The target is peptidase inhibitor I78 from Altererythrobacter lutimaris, and the sequence shown may be one domain of it. The binder is an antibody Fv, with each chain numbered sequentially as shown.

Target sequence: MRSALLLAPATLISACATPPPPANITMDEMDTDRKFLCAADGVQSYVGQNADRETGMEILKASGARILRWGAPNSAWTMDYREDRVNVRYDRAMTITDITCG

Starting design, heavy and light chains: VH: QVQLVQSGAEVKKPGASVKVSCRASGYTFDNQVSSWVRQAPGQGLEWMGWINFNYGYKDYSQKLQGRVTMTTDTSTNTVYMELRTLQSDDTAVYYCAREFYEIKGGRVIFVGQVWGQGTTVTVSS VL: DVVMTQSPLSLPVTLGQPASISCRSSQSLLTRGGDNELNWFQQGPGQSPRRLIYKASNRDSGVPDRFSGSGSGTDFTLKISRVEAEDVGVYYCMQDLDGRGTFGGGTKVEIK

In silico complex, binder last:
Amino acid sequence: MRSALLLAPATLISACATPPPPANITMDEMDTDRKFLCAADGVQSYVGQNADRETGMEILKASGARILRWGAPNSAWTMDYREDRVNVRYDRAMTITDITCG
Amino acid sequence: QVQLVQSGAEVKKPGASVKVSCRASGYTFDNQVSSWVRQAPGQGLEWMGWINFNYGYKDYSQKLQGRVTMTTDTSTNTVYMELRTLQSDDTAVYYCAREFYEIKGGRVIFVGQVWGQGTTVTVSS
Amino acid sequence: DVVMTQSPLSLPVTLGQPASISCRSSQSLLTRGGDNELNWFQQGPGQSPRRLIYKASNRDSGVPDRFSGSGSGTDFTLKISRVEAEDVGVYYCMQDLDGRGTFGGGTKVEIK
Repeated sequence: MRSALLLAPATLISACATPPPPANITMDEMDTDRKFLCAADGVQSYVGQNADRETGMEILKASGARILRWGAPNSAWTMDYREDRVNVRYDRAMTITDITCG
Repeated sequence: QVQLVQSGAEVKKPGASVKVSCRASGYTFDNQVSSWVRQAPGQGLEWMGWINFNYGYKDYSQKLQGRVTMTTDTSTNTVYMELRTLQSDDTAVYYCAREFYEIKGGRVIFVGQVWGQGTTVTVSS
Repeated sequence: DVVMTQSPLSLPVTLGQPASISCRSSQSLLTRGGDNELNWFQQGPGQSPRRLIYKASNRDSGVPDRFSGSGSGTDFTLKISRVEAEDVGVYYCMQDLDGRGTFGGGTKVEIK
């Protein structure tokens, strides 16, 4: 494929790089006058949605948390406890399965 | 119509390794998960592991942990399963399966599952 | 480890009659999200497996509506409302509660 060099039609469809996994989200610290306290009961409707940044931002805002951490399939979290954190786990299909505080 | 084509039959000696390929023909979906299942002669199905084709997340059965590796090649829409340190009780037909998912209205929906034709691996001295 | 127990091991059936296969798990398959992580598979003679049912009761695309799944927690049932000749083979339940699957031992369905 290097000879003609100027004919690389595969490049138009070869952008098949694996997308990055969703990253943890932290609210902007400029909003410092508010205490962040996670409540998960109002965000359970997000179970079944795609584990992506846009959905994560919605959960973070609606839960009242400052930090959202994702739980990848078969992964463990640290044992620390944070009242300002929402935990969002997803399965092998990138489907949100559990939303909890802690 | 999506089809999975697996590599051909293999005869191996104990202690060797085998690498089975599984290539999908057709179009791709938003999300794909490949699974591997084996079946020893006259026996039932045994799950081996899965790999998320798009994100690379994977998990293996506890029995095979440390001997099995699954990898993907996105440019050829292919998944590989390598089983190392083969023993005679690894003689089986090895099947790949692929699950397809789409995102509709923000929700992940299951679209379908297809299976490869199977690859016979015989381990004998 | 989750143990899956199927019954019966062999099920001779009459064409056109209903058939029922049972699957029991050693622990609940009901997730916090309200789904049961139980699948049913069919394998005809000399063929690759095929998934019939996912999440206990949902038919895969292209699966005839004579197949239905039911149950929750630890007890699950696959029903065939009217058995056809093409339904012969071995049926497996499988759990994938935490992504690590376990198959049941299988139920062989044959026409008597």

Structures and effects alike are computed, not measured: each effect comes from comparing how a structure prediction model rates the interfaces of two designs.

## Variant 1: heavy-chain Trp50Leu, Phe53Leu, Arg107His

Three heavy-chain substitutions are made together. Trp50, in CDR-H2, lies against target Pro73 and Arg92. Phe53, in the same loop, has no steady contact with the target. Arg107, in CDR-H3, hydrogen-bonds through its side chain to the backbone of target Val47 and rests on Gly48.

The predicted verdict on binding is much worse, and the starting sequence remains the working design. The model no longer places the binder with confidence, so no new contacts can be read. Leucine lacks the broad aromatic face of tryptophan, and this may weaken the contact with Pro73 and Arg92, but the three effects cannot be separated.

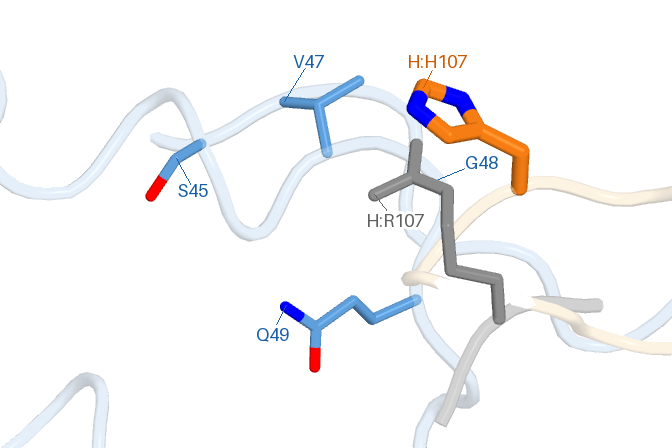
Close-up of heavy-chain Arg107His laid onto the earlier design's pose, with the old side chain in gray, the new one in orange and target residues Ser45, Val47, Gly48 and Gln49 in blue. The close-ups each come from a single predicted structure, whose polar contacts are dashed; the text follows the consensus of the predictions, so the two can differ.

## Variant 2: light-chain Arg100Ile

This single substitution replaces a charged side chain in CDR-L3 with a nonpolar one. Arg100 only grazes target Asn74.

Should the binder carry Arg100Ile, its affinity for the target is expected to fall sharply, and the substitution is not kept. The predicted placement becomes unreliable. Isoleucine cannot offer the charge or hydrogen bonding of arginine, yet so slight a contact does not explain so large a loss.

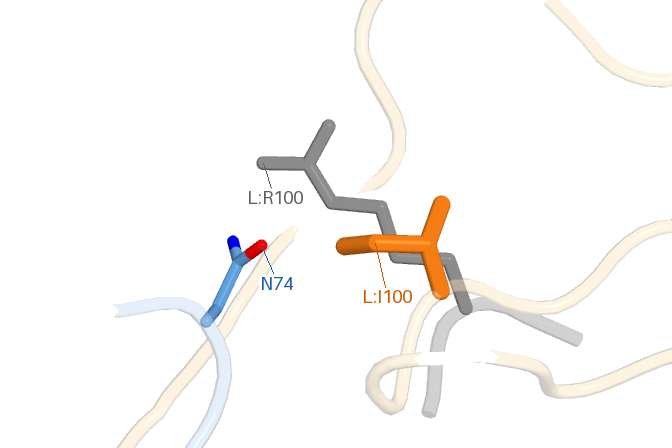
Close-up of light-chain Arg100Ile, with target residue Asn74 drawn.

## Variant 3: heavy-chain Phe110Asn

Phe110 sits towards the end of CDR-H3 and makes no steady contact with the target. The substitution exchanges its aromatic ring for a smaller, polar side chain.

The binder carrying Phe110Asn is predicted to outperform the working design, and it replaces it. Asn110 does not touch the target either. The one recorded gain lies elsewhere: the backbone of heavy-chain Lys58 now hydrogen-bonds to target Asn74. The benefit therefore appears to be indirect, and the contacts do not show how it arises.

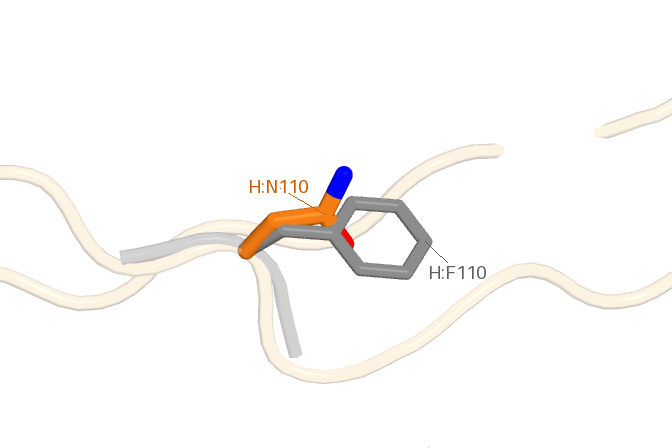
Close-up of heavy-chain Phe110Asn, where no target residue is close enough to be drawn.

## Variant 4: heavy-chain Asn31Glu and Tyr55Gly, light-chain Asp96Tyr

Asn31, in CDR-H1, makes only slight contact with target Arg92, Ala93 and Met94 in the working design. Tyr55, in CDR-H2, rests against target Pro19, Pro21 and Met94. Light-chain Asp96, in CDR-L3, forms a salt bridge with target Arg92.

Within the binder, these three changes together are predicted to decrease affinity for the target by a wide margin, and none is carried forward. The complex is no longer modelled with confidence. Tyrosine at light-chain 96 cannot supply the negative charge that pairs with Arg92, a plausible contribution to the loss, though the blame cannot be divided among the three.

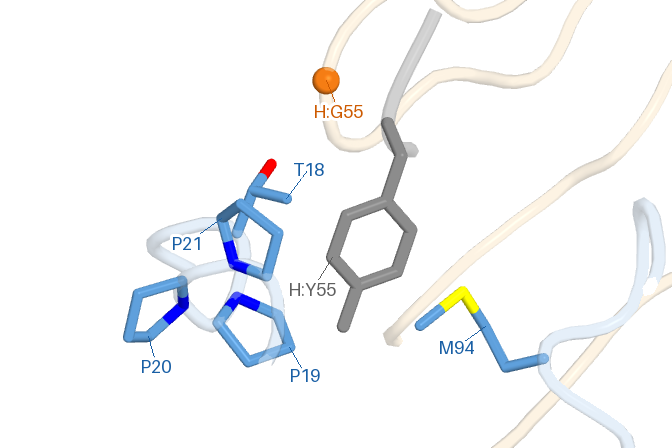
Close-up of heavy-chain Tyr55Gly laid onto the earlier design's pose, with target residues Thr18, Pro19, Pro20, Pro21 and Met94 drawn.

## Variant 5: heavy-chain Val33Asp, Tyr101Leu, Arg107Leu

Val33, in CDR-H1, contacts target Arg92. Tyr101, in CDR-H3, lies against target Ala93. Arg107 again contributes its hydrogen bond to the backbone of Val47 and its contact with Gly48.

Engagement of the target by this triple variant is predicted to wane severely, and the working design stands. No dependable arrangement of the new side chains emerges. Leucine at position 107 cannot form the side-chain hydrogen bond that arginine makes, which may matter here, but the combined test does not isolate it.

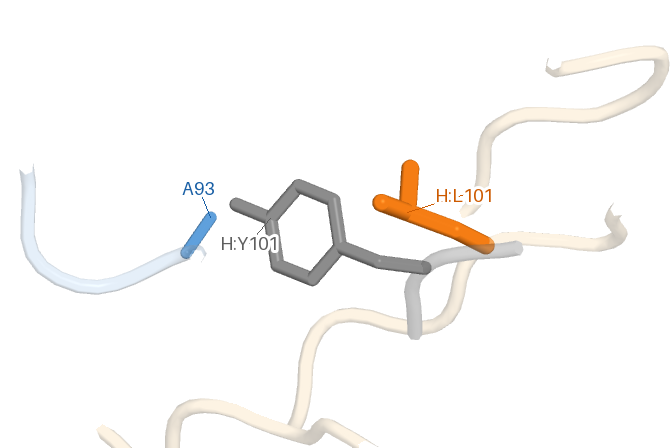
Close-up of heavy-chain Tyr101Leu laid onto the earlier design's pose, with target residue Ala93 drawn.

## Variant 6: heavy-chain Asn31Val, Trp50Glu, Asn54Tyr

Asn31 still makes only slight contact with Arg92, Ala93 and Met94 of the target. Trp50 covers Pro73 and Arg92. Asn54, in CDR-H2, lightly touches target Thr18.

If these substitutions are applied to the binder, binding is predicted to go down, and by a large amount; all three are set aside. The model gives no trustworthy placement. Glutamate could in principle attract Arg92, but it offers Pro73 no nonpolar surface to replace the tryptophan ring. That may be part of the cause, with the other two changes equally open to suspicion.

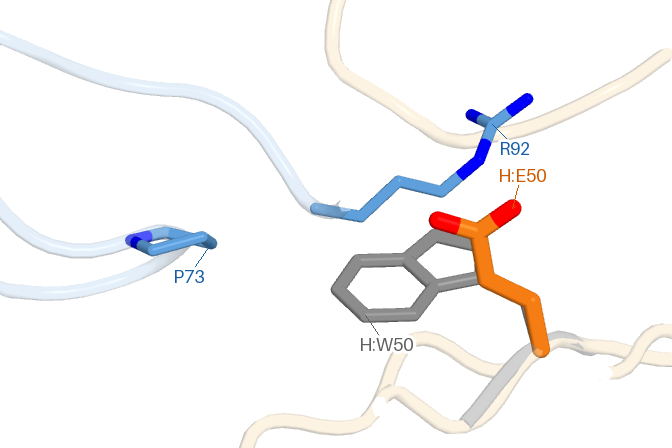
Close-up of heavy-chain Trp50Glu laid onto the earlier design's pose, with target residues Pro73 and Arg92 drawn.

## Variant 7: heavy-chain Tyr55His, Gly106Asn, Arg107Ile

Tyr55 rests against target Pro19, Pro21 and Met94. Gly106, in CDR-H3, shares a backbone-to-backbone hydrogen bond with target Asn50. Its neighbour Arg107 reaches the backbone of Val47 and touches Gly48.

The verdict on binding is again a prediction: much worse, with the working design unchanged. The pose is too uncertain for new contacts to be described. Isoleucine, like leucine before it, lacks any side-chain group to hydrogen-bond with Val47, a likely but unproven contribution among three simultaneous changes.

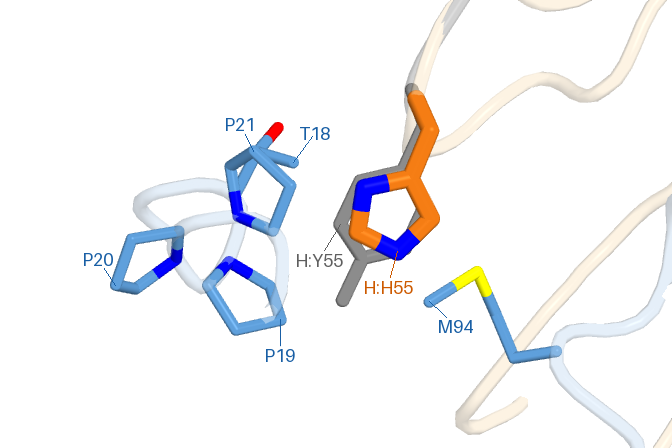
Close-up of heavy-chain Tyr55His laid onto the earlier design's pose, with target residues Thr18, Pro19, Pro20, Pro21 and Met94 drawn.

## Variant 8: heavy-chain Glu99Lys

Glu99, in CDR-H3, forms a salt bridge with target Arg92. This lone substitution reverses its charge.

Should the binder carry Glu99Lys, its affinity for the target is predicted to fall steeply, so Glu99 stays. The interface can no longer be modelled reliably. The probable reason is electrostatic: lysine and Arg92 are both positively charged, so attraction gives way to repulsion.

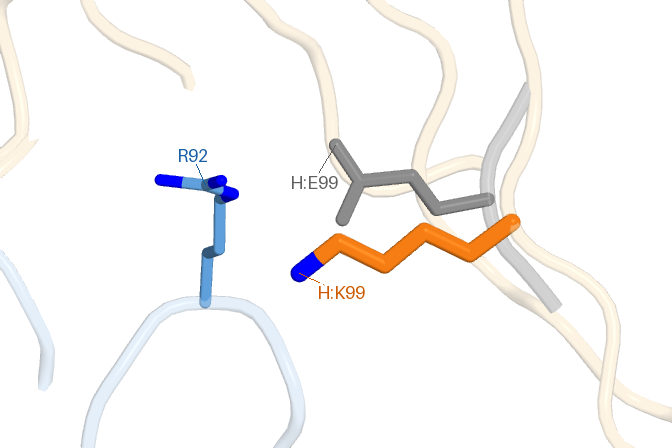
Close-up of heavy-chain Glu99Lys laid onto the earlier design's pose, with target residue Arg92 drawn.

## Variant 9: heavy-chain Asn31Ile

Position 31 is now tested alone. Asn31 makes only slight contact with target Arg92, Ala93 and Met94, and isoleucine replaces its polar side chain with a nonpolar one.

The binder carrying Asn31Ile is predicted to outperform the working design, and the substitution is carried forward alongside Phe110Asn. The modelled pose shifts, and Ile31 settles against Ala93 and Met94. A nonpolar side chain probably suits these two nonpolar neighbours better than asparagine does.

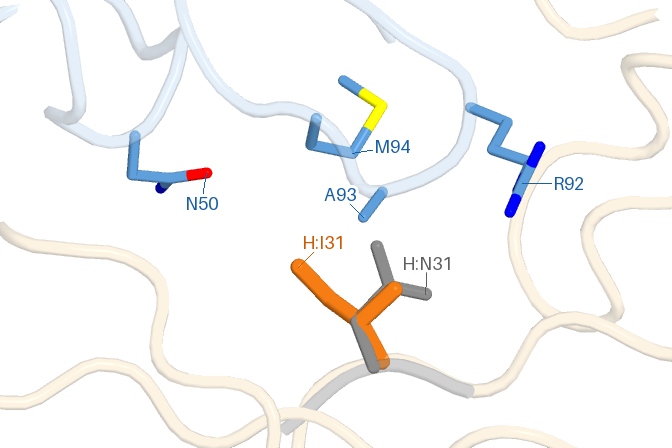
Close-up of heavy-chain Asn31Ile, with target residues Asn50, Arg92, Ala93 and Met94 drawn.

## Variant 10: heavy-chain Asn52Leu, Asp59Glu, Gly106Val

Asn52, in CDR-H2, uses its side chain to hydrogen-bond to the backbone of target Arg92. Asp59, in the same region, lies against target Asn74. Gly106 keeps its backbone-to-backbone hydrogen bond with Asn50.

Within the binder, this set of changes is predicted to decrease affinity for the target greatly, and the working design is retained. No confident arrangement is recovered. Leucine cannot replace the hydrogen bond made by Asn52, which may account for some of the loss; the shares of the other two remain unknown.

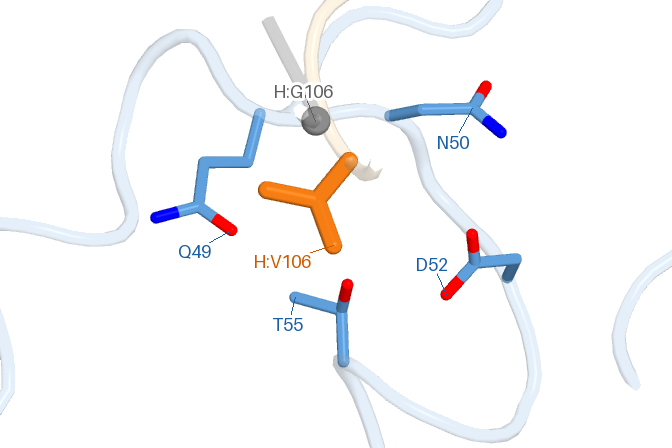
Close-up of heavy-chain Gly106Val laid onto the earlier design's pose, with target residues Gln49, Asn50, Asp52 and Thr55 drawn.

## Variant 11: heavy-chain Asn52Pro

The same CDR-H2 position is now changed alone. Asn52 supplies the side-chain hydrogen bond to the backbone of target Arg92.

Engagement of the target by the Asn52Pro variant is predicted to wane markedly, and asparagine is kept. The model cannot settle on a pose. Proline's side chain has no hydrogen-bonding group, so the link to Arg92 is presumably lost.

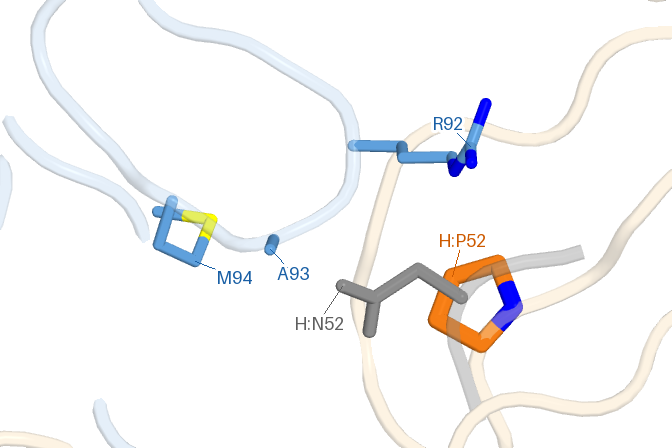
Close-up of heavy-chain Asn52Pro laid onto the earlier design's pose, with target residues Arg92, Ala93 and Met94 drawn.

## Variant 12: heavy-chain Asn52Thr

Threonine is a smaller polar replacement for Asn52, whose side chain hydrogen-bonds to the backbone of target Arg92. Unlike proline, it can form such a bond.

If Asn52Thr is applied to the binder, binding is predicted to go down, though less drastically than with proline. Asn52 remains in the working design. Thr52 does keep a hydrogen bond to the backbone of Arg92, so the listed contacts do not explain the decline.

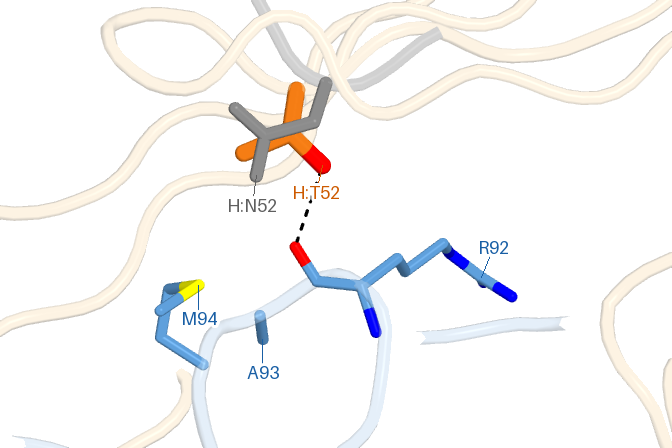
Close-up of heavy-chain Asn52Thr, with target residues Arg92, Ala93 and Met94 drawn.

## Variant 13: heavy-chain Gly56Lys and Tyr101Phe, light-chain Gly99Asp

Gly56, in CDR-H2, has no steady contact with the target. Tyr101, in CDR-H3, lies against target Ala93. Light-chain Gly99, in CDR-L3, just reaches target Arg92.

The predicted verdict on binding is improved, and all three substitutions enter the working design. Lys56 now rests on Thr18, while Phe101 keeps the contact with Ala93. Light-chain Asp99 forms a salt bridge with Arg92 and a side-chain hydrogen bond to its backbone, although it also sits near the like-charged Asp91 of the target. The added opposite charge beside Arg92 is a reasonable source of the gain, but the three contributions are not separated.

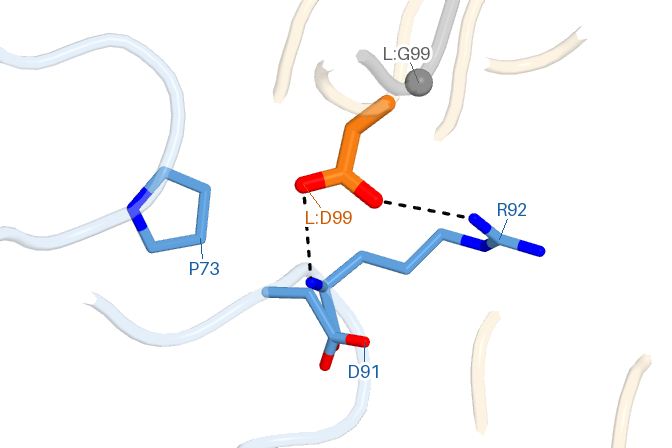
Close-up of light-chain Gly99Asp, with target residues Pro73, Asp91 and Arg92 drawn.

## Variant 14: heavy-chain Tyr57Glu

Tyr57, in CDR-H2, lies against target Ala72, Pro73, Tyr90 and Met94, and also hydrogen-bonds to Tyr90. Glutamate replaces its aromatic ring with a charged side chain.

Should the binder carry Tyr57Glu, its affinity for the target is predicted to fall heavily, and Tyr57 is retained. The placement loses all confidence. A negative charge is probably a poor match for this largely nonpolar group of target residues.

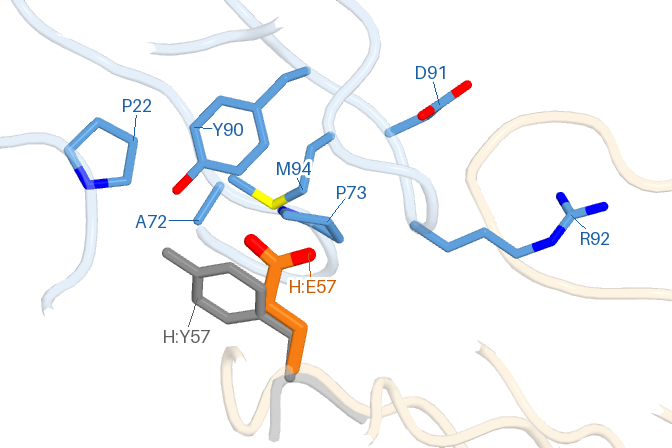
Close-up of heavy-chain Tyr57Glu laid onto the earlier design's pose, with target residues Pro22, Ala72, Pro73, Tyr90, Asp91, Arg92 and Met94 drawn.

## Variant 15: heavy-chain Ile31Trp, Tyr57Val, Val108Asn

Ile31 rests against target Ala93 and Met94. Tyr57 makes the broad contact just described. Val108, in CDR-H3, forms a backbone-to-backbone hydrogen bond with target Gly48 and touches Asn50 and Thr95.

The binder carrying these three substitutions is predicted to underperform the working design by a wide margin, and none is adopted. The pose shifts. Trp31 and Val57 make only light contact, and although Asn108 gains hydrogen bonds to Asn50 and to the backbones of Ala93 and Met94, heavy-chain Asp59 and Ile103 lose their contacts with Asn74 and Asn50. Valine's smaller, nonaromatic side chain may explain the thinner contact at position 57, but the overall loss belongs to the set.

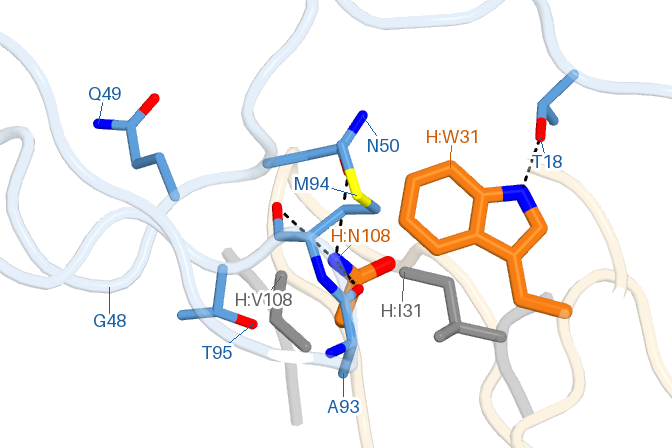
Close-up of heavy-chain Val108Asn and Ile31Trp, with target residues Thr18, Gly48, Gln49, Asn50, Ala93, Met94 and Thr95 drawn.

## The final design

The best design overall is the one reached at Variant 13. It carries heavy-chain Asn31Ile, Gly56Lys, Tyr101Phe and Phe110Asn with light-chain Gly99Asp, and is predicted to bind far better than the starting design.

Final design, heavy and light chains: VH: QVQLVQSGAEVKKPGASVKVSCRASGYTFDIQVSSWVRQAPGQGLEWMGWINFNYKYKDYSQKLQGRVTMTTDTSTNTVYMELRTLQSDDTAVYYCAREFFEIKGGRVINVGQVWGQGTTVTVSS VL: DVVMTQSPLSLPVTLGQPASISCRSSQSLLTRGGDNELNWFQQGPGQSPRRLIYKASNRDSGVPDRFSGSGSGTDFTLKISRVEAEDVGVYYCMQDLDDRGTFGGGTKVEIK

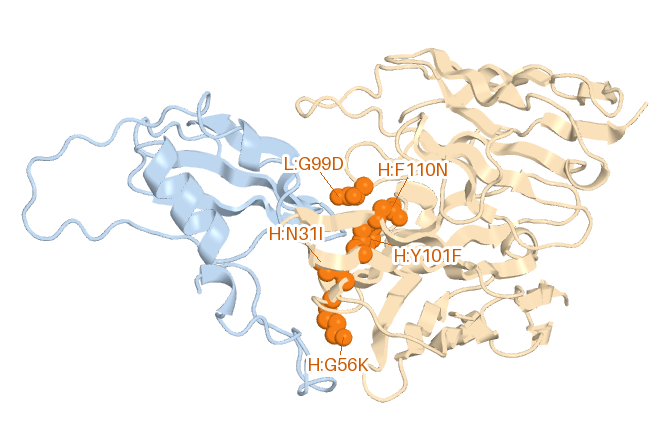
The whole final complex, with the target in pale blue, the binder in pale orange and the side chains that differ from the start as orange spheres.

## What this target wants from a binder

The predictions favor negative charge around target Arg92. Heavy-chain Glu99 is the clearest case, since reversing its charge alone is very costly; light-chain Asp96 and Asp99 appear to help, but were changed only in combination. Heavy-chain Asn52 is also best kept: proline is far worse and threonine worse, even with its hydrogen bond intact.

Against the nonpolar surface, the predictions favor tyrosine at heavy-chain 57, where glutamate alone fails, and isoleucine at 31. Aromatic residues at 50, 55 and 101 fit the same pattern, though less certainly. Arg107 and Gly106, which meet the target's Val47 to Asn50 loop, are best left alone, as every set that alters them fares badly.

Contacts are not the whole account. Heavy-chain Phe110Asn helps without touching the target, and light-chain Arg100 matters more than its slight contact suggests. What to avoid is positive charge at heavy-chain 99, negative charge at heavy-chain 57, and loss of the side-chain hydrogen bond at heavy-chain 52.